Interviewer: The target is 8-oxo-dGTP diphosphatase from Sinobaca.

Its sequence is: MQRITNCVIHNNGKILMLQKPSRLWWVAPGGKMEPEESIQDSAVRETKEETNILVKNPNIRGIYTMVIKDQGETISEWMLFSFEAFKWEGTAWEYSPEGLLEWIDKDSVSSLDMNPGDYHILQHTLFGKGVMYGTFYFTPENELISYELSGGELNESGNERG

The starting minibinder is: MTEEERRRRAQLAIDLEKLSQAIARFEEEARTSSDPKVSRTMADWAEEAKEGYRAALAEYRRLS

Predicted complex (target, then binder):
């Protein structure tokens, strides 16, 4: 099963976000975990590689299973380990190979284009407490079908399709 | 067409417009930048946006 890590990097009420060119969607910096890494080491390495920022002791905020469903069958599944960091060193690149980097006011994040599942994850990381656990279900076209969340202040579940 | 499908199709039309504009910007910067690293990065981003555009267009057509 593929393992993905990301990290929300804080700077005085702003967070560092990356706009991917393929859909112009905003994501927190992150990527695929390498063999023999811890999830925390993966988050540190990925953020340095994508942004030039060296995060210090990032904290886990959520542990998620992501599922692609096609006509009731699971066709893909991976895990996301989402971190945040308030201490870091360096200066973020303007032109990352992965996309445009910007510091976004955390109160403006709700207006950004992002994967619908990422919206729930980011809201918890920014405004919730503790570690959230969940499963997100998507169509092959990346439309959010449903999700189940627990463990954080935002204990909830819901359906996004009509 | 269901109400949900109509909303999705409308959102895809917006996405296609945004991607079209971004592709044009990336291609222009790729051609005009005096910095070869910026020029190459913009060309790469244009290619990624075109892939995204093709995927969004295919879904849009399936809902038509």
């Amino acid at each position: 099963m593929q393992r993905i890590t990301n990290c929300v990097i804080h700077n005085n009420g702003k967070i560092l976000m990356l706009q991917k060119p393929s859909r112009l969607w905003w994501v927190a910096p992150g990527g695929k975990m390498e063999p023999e890494e811890s999830i925390q080491d993966s988050a540190v390495r990925e953020t340095k590689e994508e942004t030039n920022i060296l995060v210090k002791n990032p904290n886990i905020r959520g542990i998620y299973t992501m599922v692609i469903k096609d006509q009731g069958e699971t066709i893909s599944e991976w895990m996301l380990f989402s971190f945040e960091a308030f201490k870091w060193e360096g200066t973020a690149w303007e032109y990352s190979p992965e996309g445009l980097l910007e510091w976004i006011d955390k109160d403006s994040v709700s207006s950004l284009d992002m994967n619908p599942g990422d919206y729930h994850i980011l809201q918890h990381t920014l405004f919730g407490k503790g570690v959230m656990y969940g499963t997100f279900y998507f169509t092959p076209e990346n439309e959010l079908i449903s999700y189940e969340l627990s463990g954080g202040e935002l204990n909830e579940s819901g359906n996004e399709r009509g | 067409m269901t109400e949900e499908e109509r909303r999705r199709r409308a959102q895809l039309a917006i996405d296609l417009e945004k991607l079209s504009q971004a592709i044009a910007r990336f291609e222009e910067e790729a051609r005009t930048s005096s910095d070869p690293k910026v020029s190459r990065t913009m060309a790469d981003w244009a290619e990624e946006a075109k892939e995204g555009y093709r995927a969004a267009l295919a879904e849009y057509r399936r809902l038509s």

Designer: The structures and binding effects discussed here may be plausible, but all are computed, not measured.

Interviewer: Binder Glu29, in helix 1, has no steady contact with the target. Would you expect Glu29 to Ile to loosen the binder's hold?

Designer: Yes, the predicted hold loosens greatly, and the variant has no reliable bound position. The contacts don't explain why. The starting design remains the parent, the one we build on.

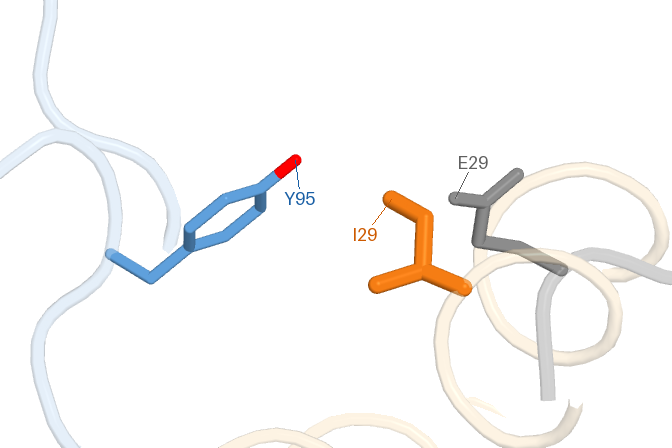
Binder Glu29 to Ile with target Tyr95, showing the old side chain in gray, the new in orange and the target in blue. Dashes in these pictures mark polar contacts in a single prediction; the text counts only contacts that most of the models share.

Interviewer: Binder Phe26, in helix 1, grazes target Pro21. After Phe26 to Tyr, is the binder predicted to attach better?

Designer: Yes, it is. Tyrosine keeps the aromatic ring, adds a hydroxyl and brushes target Leu24 as well as Pro21. The extra reach may help, though both contacts are light. This becomes the parent.

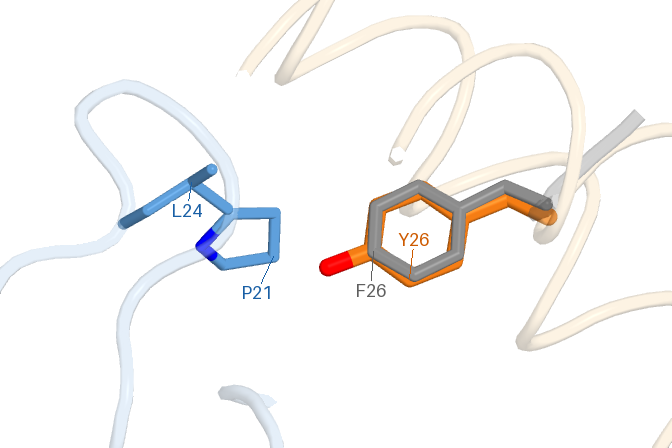
Binder Phe26 to Tyr, with target Pro21 and Leu24.

Interviewer: In binder helix 1, Leu19 rests on target Leu24. In helix 2, Ala49 grazes target Pro21 and Ser22, and Arg62 forms a salt bridge with target Glu141. What consequence do Leu19 to Tyr, Ala49 to Ser and Arg62 to Tyr have?

Designer: Predicted binding becomes weaker. Tyr19 still meets Leu24 and Ser49 hydrogen-bonds to the Pro21 backbone, but the Glu141 bridge goes. So do binder Arg8's bridge to target Glu143 and binder Trp45's bond to the target's Pro97 backbone. The losses may outweigh the gains, though no single edit can be blamed.

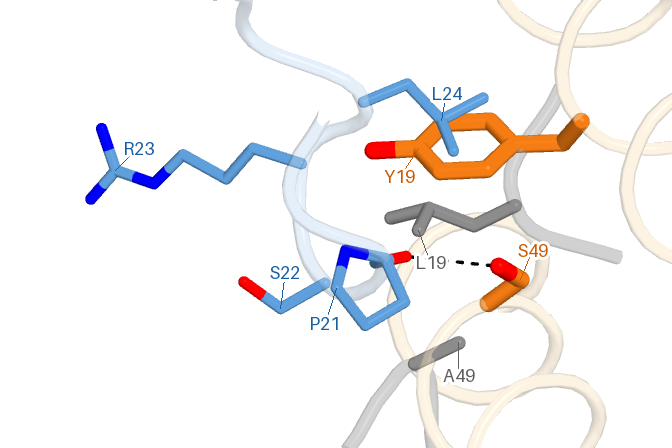
Binder Leu19 to Tyr and Ala49 to Ser, with target Pro21 through Leu24.

Interviewer: Binder Glu48, in helix 2, lies against target Pro21. Does Glu48 to Asp improve complementarity?

Designer: No, computed binding is about the same. The shorter acid meets target Pro21 and Ser22, which suggests that exact length matters little here. The parent keeps Glu48.

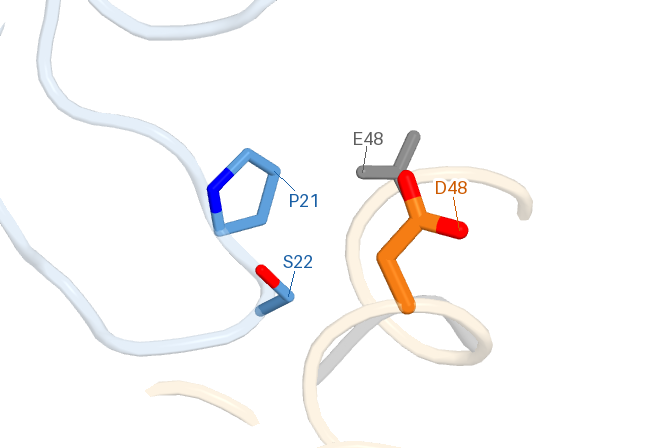
Binder Glu48 to Asp, with target Pro21 and Ser22.

Interviewer: Binder Asp15, in helix 1, brushes target Arg23, while Leu19 sits on target Leu24 and Ala49 grazes target Pro21 and Ser22. Would you expect Asp15 to Tyr, Leu19 to Tyr and Ala49 to Leu to loosen the hold?

Designer: Yes, the modelled hold is far looser, with no dependable placement on the target. Each edit adds bulk near the same stretch of target, so crowding is a possible cause.

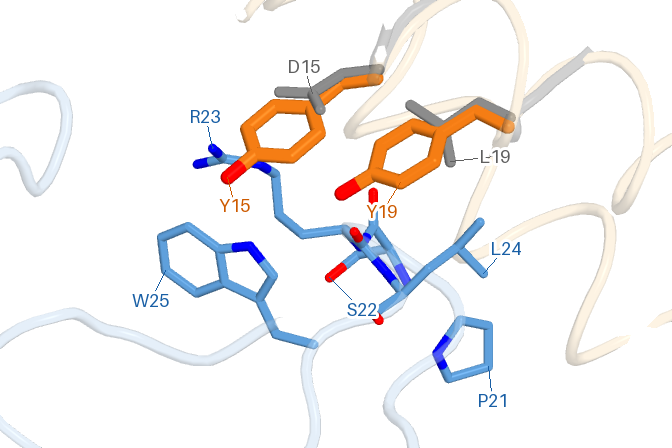
Binder Leu19 to Tyr and Asp15 to Tyr, laid onto the parent's pose, with target Pro21 through Trp25.

Interviewer: In binder helix 1, Arg8 pairs with target Glu143 and Lys18 with target Asp113. In helix 2, Trp45 lies against target Pro21, Gly99 and Leu100 and bonds to the Pro97 backbone. After Arg8 to Lys, Lys18 to Arg and Trp45 to Asn, is attachment predicted to improve?

Designer: No, it is predicted to attach far less well, and no convincing complex emerges. The first two edits preserve charge, so I suspect the loss of the large ring, but this variant doesn't isolate it.

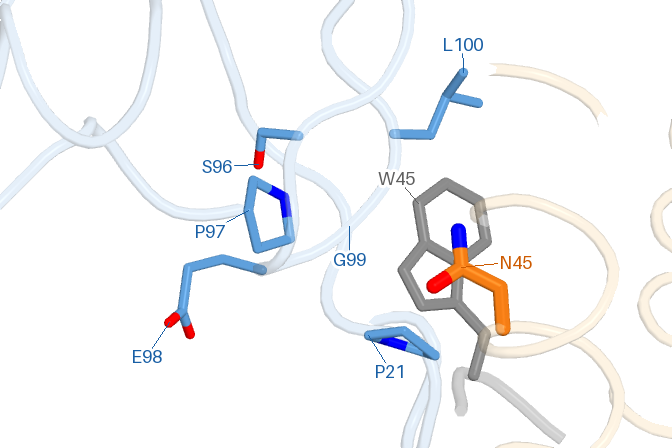
Binder Trp45 to Asn, with target Pro21 and Ser96 through Leu100.

Interviewer: Binder Val38, in helix 2, leans on target Tyr95. What does Val38 to Gln do to binding?

Designer: Very little, in the prediction. Glutamine only skims Tyr95, so close packing from this position seems dispensable. Val38 stays.

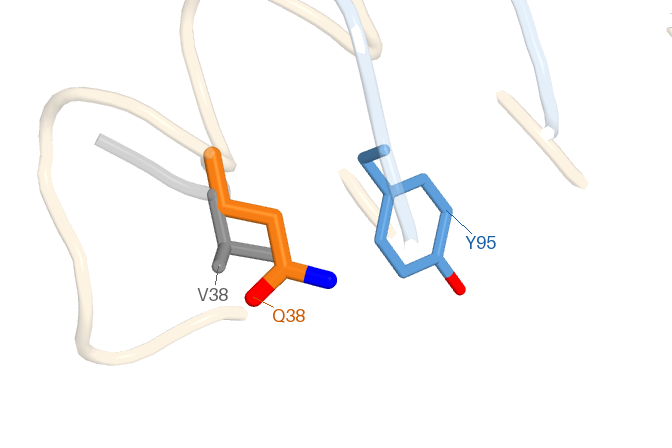
Binder Val38 to Gln, with target Tyr95.

Interviewer: Binder Arg62 bridges to target Glu141. Does Arg62 to Tyr alone improve the fit?

Designer: No, predicted binding is essentially unchanged, although Tyr62 makes no lasting contact. The bridge apparently adds little, as is common when water competes for charged groups. That points toward position 19 or 49 in the earlier setback involving this edit.

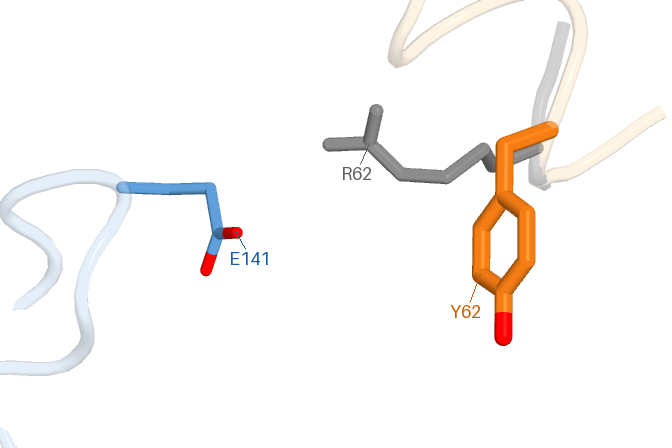
Binder Arg62 to Tyr, with target Glu141.

Interviewer: Binder Trp45 touches target Pro21, Pro97, Gly99 and Leu100. Would you expect Trp45 to Ser alone to loosen the hold?

Designer: Yes, the predicted hold loosens sharply, leaving no trustworthy bound arrangement. Serine is probably too small to span Pro21 and the loop around Gly99, as a broad aromatic ring can.

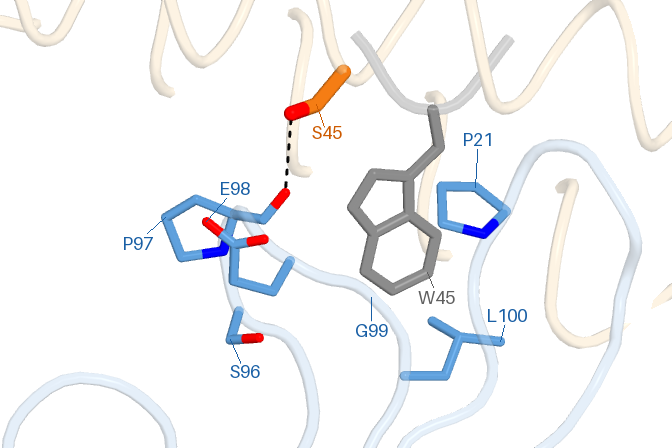
Binder Trp45 to Ser, with target Pro21 and Ser96 through Leu100.

Interviewer: Binder Leu19 rests on target Leu24. After Leu19 to Phe, is the binder expected to attach better?

Designer: No, it is expected to attach less well. The ring reaches target Arg23 as well as Leu24, but binder Arg8 loses target Glu143 and binder Trp45 loses its bond to target Pro97. The added bulk may disturb how the binder sits.

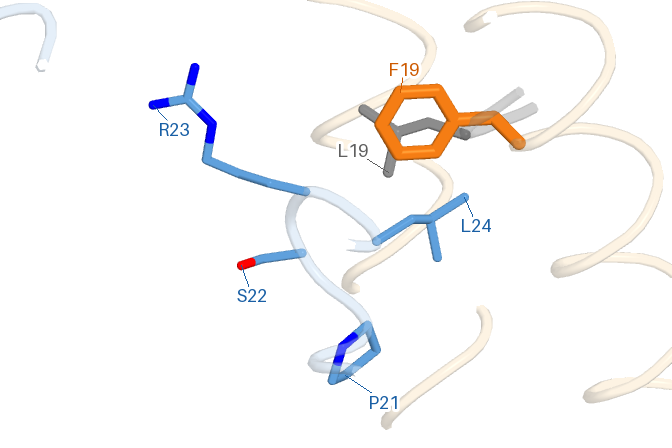
Binder Leu19 to Phe, with target Pro21 through Leu24.

Interviewer: Binder Met42, in helix 2, lies against target Tyr95. What consequence does Met42 to Val have?

Designer: Predicted binding becomes stronger. Valine keeps that contact, and binder Thr41 and Glu29 now also meet Tyr95, Glu29 with a hydrogen bond. Binder Trp45 gives up its bond to target Pro97. The compact side chain probably lets its neighbors close around Tyr95. This is the new parent.

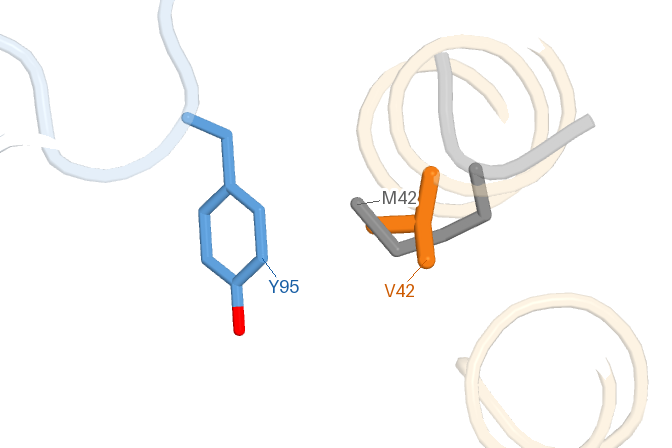
Binder Met42 to Val, with target Tyr95.

Interviewer: Binder Arg8 pairs with target Glu143, Ala24 in helix 1 has no steady partner, and Gly52 in helix 2 grazes target Ser22. Do Arg8 to Lys, Ala24 to Glu and Gly52 to Arg improve complementarity?

Designer: No, modelled binding worsens greatly. Arg52 bonds to the backbone of target Pro21 and Ser22, but the binder shifts, losing Leu19's packing against target Leu24 and some contacts with target Tyr95. Arginine may need more room than glycine leaves, though the other edits could contribute.

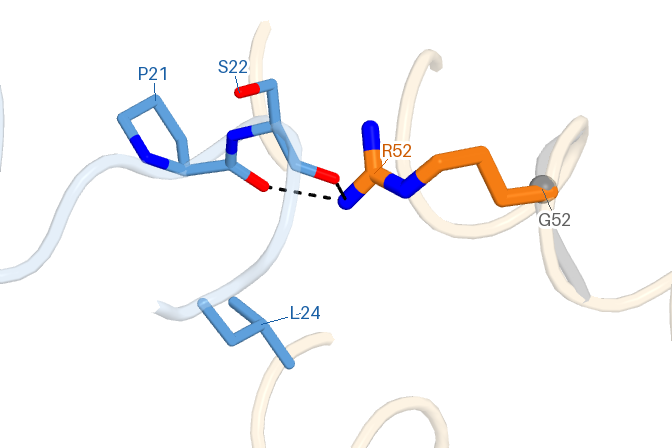
Binder Gly52 to Arg, with the old binder laid onto the new pose and target Pro21, Ser22 and Leu24.

Interviewer: Besides pairing with target Glu143, binder Arg8 sits near the target's similarly charged Arg23. Would you expect Arg8 to Lys alone to loosen the hold?

Designer: No, the computed hold is about the same. Lysine bridges to target Glu141 instead, so this edit alone is unlikely to explain the earlier setbacks that included it. Arg8 stays.

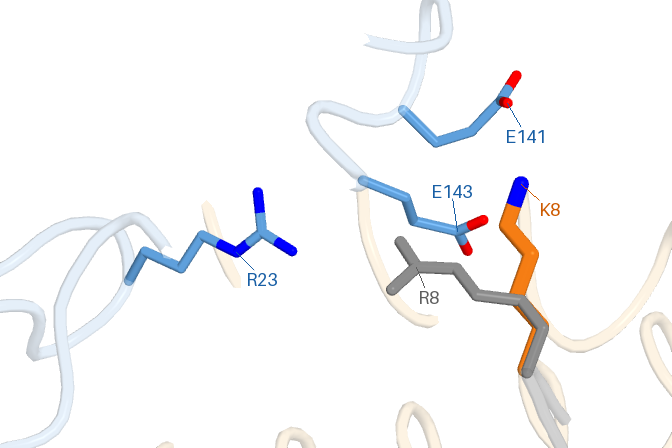
Binder Arg8 to Lys, with target Arg23, Glu141 and Glu143.

Interviewer: Binder Ala22, in helix 1, touches target Leu24. After Ala22 to Gln, is predicted attachment better?

Designer: No, the prediction is about as before. Glutamine still lies against Leu24, so there seems to be room for a longer side chain but no reward. Ala22 stays.

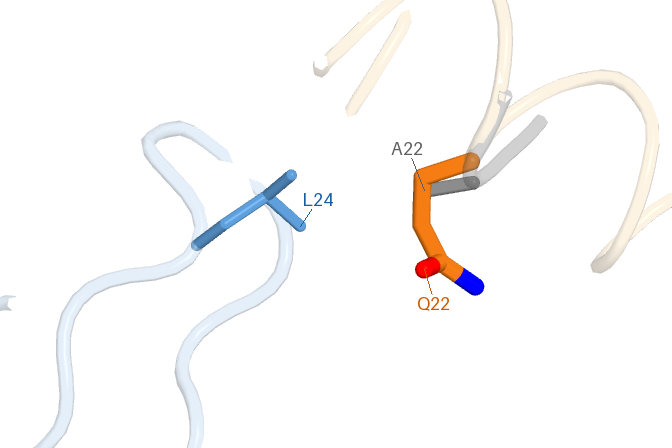
Binder Ala22 to Gln, with target Leu24.

Interviewer: In binder helix 1, Glu4 touches target Gly162, Leu19 meets target Leu24, and Glu29 bonds to target Tyr95. What follows from Glu4 to Leu, Leu19 to Ile and Glu29 to Lys?

Designer: Predicted binding becomes much weaker. Leu4 moves to target Arg161, Ile19 meets target Arg23 and Leu24, and Lys29 only skims Tyr95, without the hydrogen bond. Altered shape at 19 or poorer packing at 29 could be responsible, but their effects can't be separated.

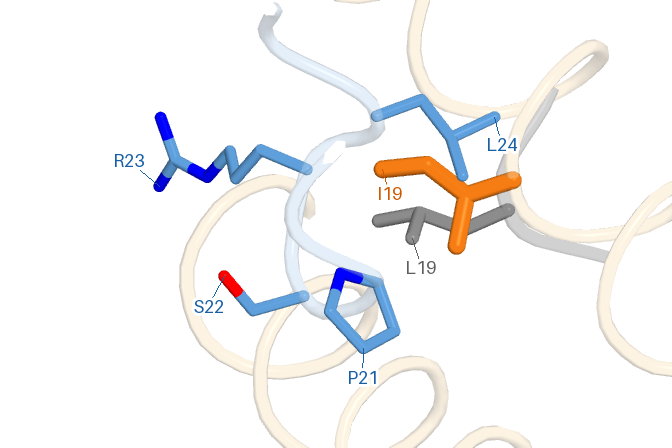
Binder Leu19 to Ile, with target Pro21 through Leu24.

Interviewer: Binder Glu29 bonds to target Tyr95, Glu48 rests on target Pro21, and Glu59, in helix 2, lies against another acid, target Glu141. Do Glu29 to Ile, Glu48 to Phe and Glu59 to Asn improve the fit?

Designer: No, modelled binding hardly changes, and the parent stays. Ile29 grazes Tyr95, Phe48 keeps Pro21, and Asn59 has no steady partner. Less charge repulsion might offset the lost bond. Ile29 was very costly in the starting design, so its effect appears to depend on its surroundings.

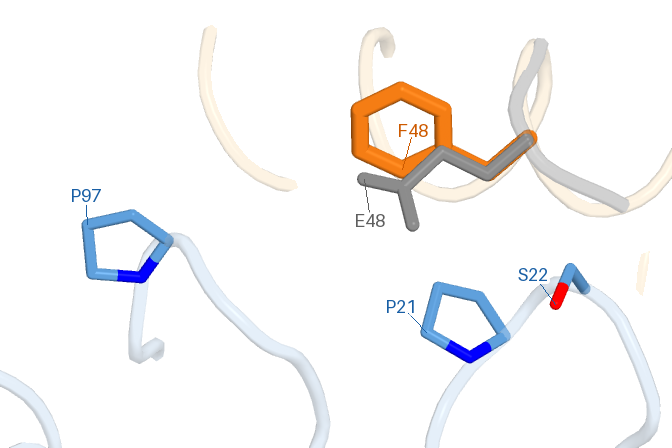
Binder Glu48 to Phe, with target Pro21, Ser22 and Pro97.

Interviewer: Binder Trp45 now contacts target Pro21, Tyr95, Gly99 and Leu100 and bonds to the Ser96 backbone. Binder Glu29 still meets Tyr95, and Glu48 meets Pro21. Would you expect Glu29 to Ile, Trp45 to Tyr and Glu48 to Lys to loosen the hold?

Designer: No, the predicted hold tightens. Tyr45 loses Leu100 but keeps the other contacts and hydrogen-bonds to the backbones of both Ser96 and Gly99. Ile29 rests on Tyr95, while Lys48 and binder Tyr26 meet Pro21. A ring whose hydroxyl can both donate and accept a bond may suit this loop, but the credit belongs to the edits together. All three enter the parent.

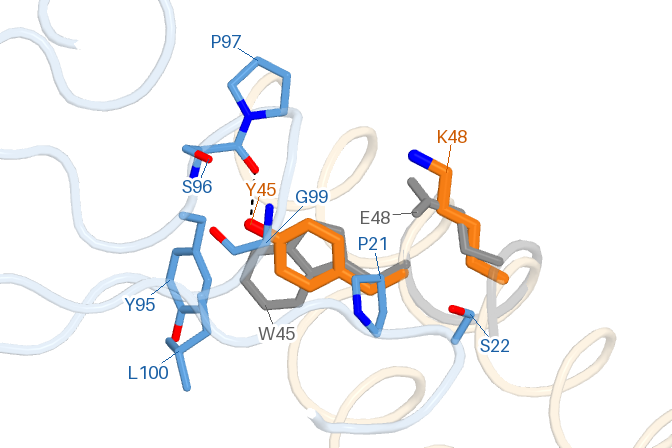
Binder Trp45 to Tyr and Glu48 to Lys, with target Pro21, Ser22, Tyr95, Ser96, Pro97, Gly99 and Leu100.

Interviewer: Binder Ile29 meets target Tyr95, Lys48 meets target Pro21, and Gly52 brushes target Ser22. After Ile29 to Leu, Lys48 to Gln and Gly52 to Leu, is the binder expected to attach better?

Designer: No, it is expected to attach far less well, with no reliable bound position. Both variants that enlarge Gly52 fare badly, suggesting that space is tight there, although neither changes it alone.

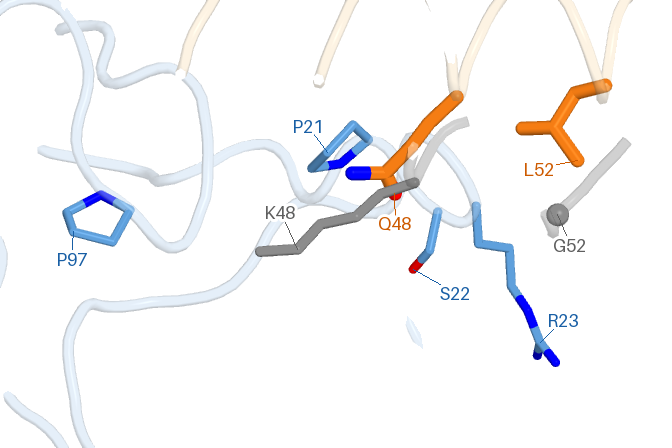
Binder Lys48 to Gln and Gly52 to Leu, with target Pro21, Ser22, Arg23 and Pro97.

Interviewer: Binder Leu19 still rests on target Leu24. What consequence does Leu19 to Phe have in this parent?

Designer: Computed binding becomes much weaker. The binder shifts, and Phe19 leaves Leu24 and merely brushes target Tyr95. Again, the ring seems incompatible with the seating that leucine allows.

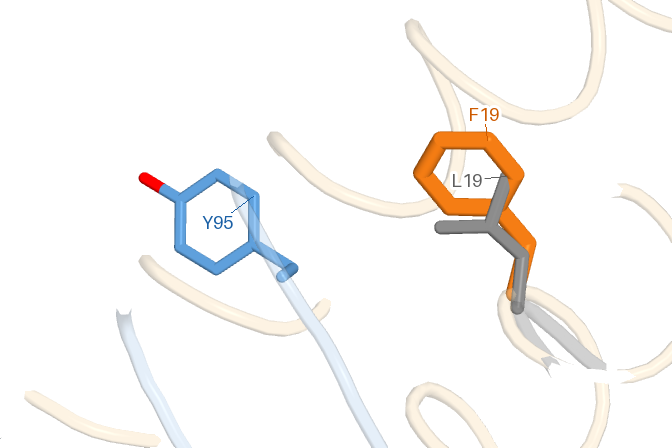
Binder Leu19 to Phe, with the old binder laid onto the new pose and target Tyr95.

Interviewer: Which design comes out best overall?

Designer: The one carrying Phe26 to Tyr, Glu29 to Ile, Met42 to Val, Trp45 to Tyr and Glu48 to Lys. It is predicted to bind far better than the start, with a confidently modelled interface.

Its sequence is: MTEEERRRRAQLAIDLEKLSQAIARYEEIARTSSDPKVSRTVADYAEKAKEGYRAALAEYRRLS

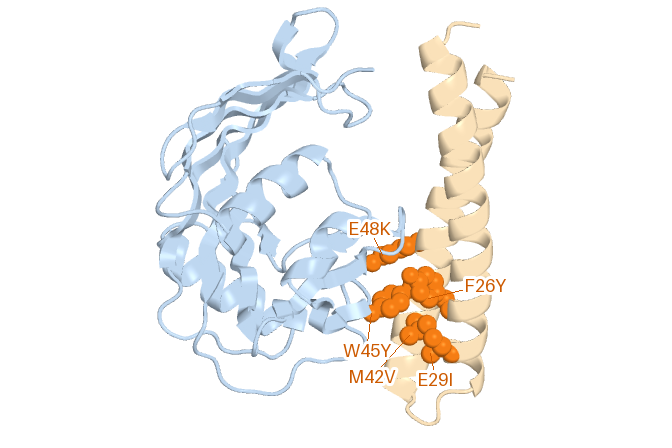
The final complex, with the target pale blue, the binder pale orange and the side chains that differ from the start as orange spheres.

Interviewer: What does this target want from a binder?

Designer: The predictions favor an aromatic ring at binder position 45, between target Pro21 and the Tyr95 to Gly99 loop. In the best design it is a tyrosine that also bonds to the loop's backbone. They favor compact Val42 against target Tyr95, accompanied by binder Ile29, Val38 and Thr41, along with Tyr26 by target Pro21 and Leu19 on target Leu24.

Binder positions 8, 22, 38, 48 and 62 tolerate some change, and the salt bridges to target Glu141 and Glu143 appear dispensable. Binder Lys18 keeps its bridge to target Asp113, but its value is never isolated.

The predictions argue against a small polar residue at binder position 45 and phenylalanine at 19, where every variant that replaces leucine fares worse. Less certainly, since those edits come only in combinations, they favor keeping binder Ala49 and Gly52 small beside target Pro21 and Ser22.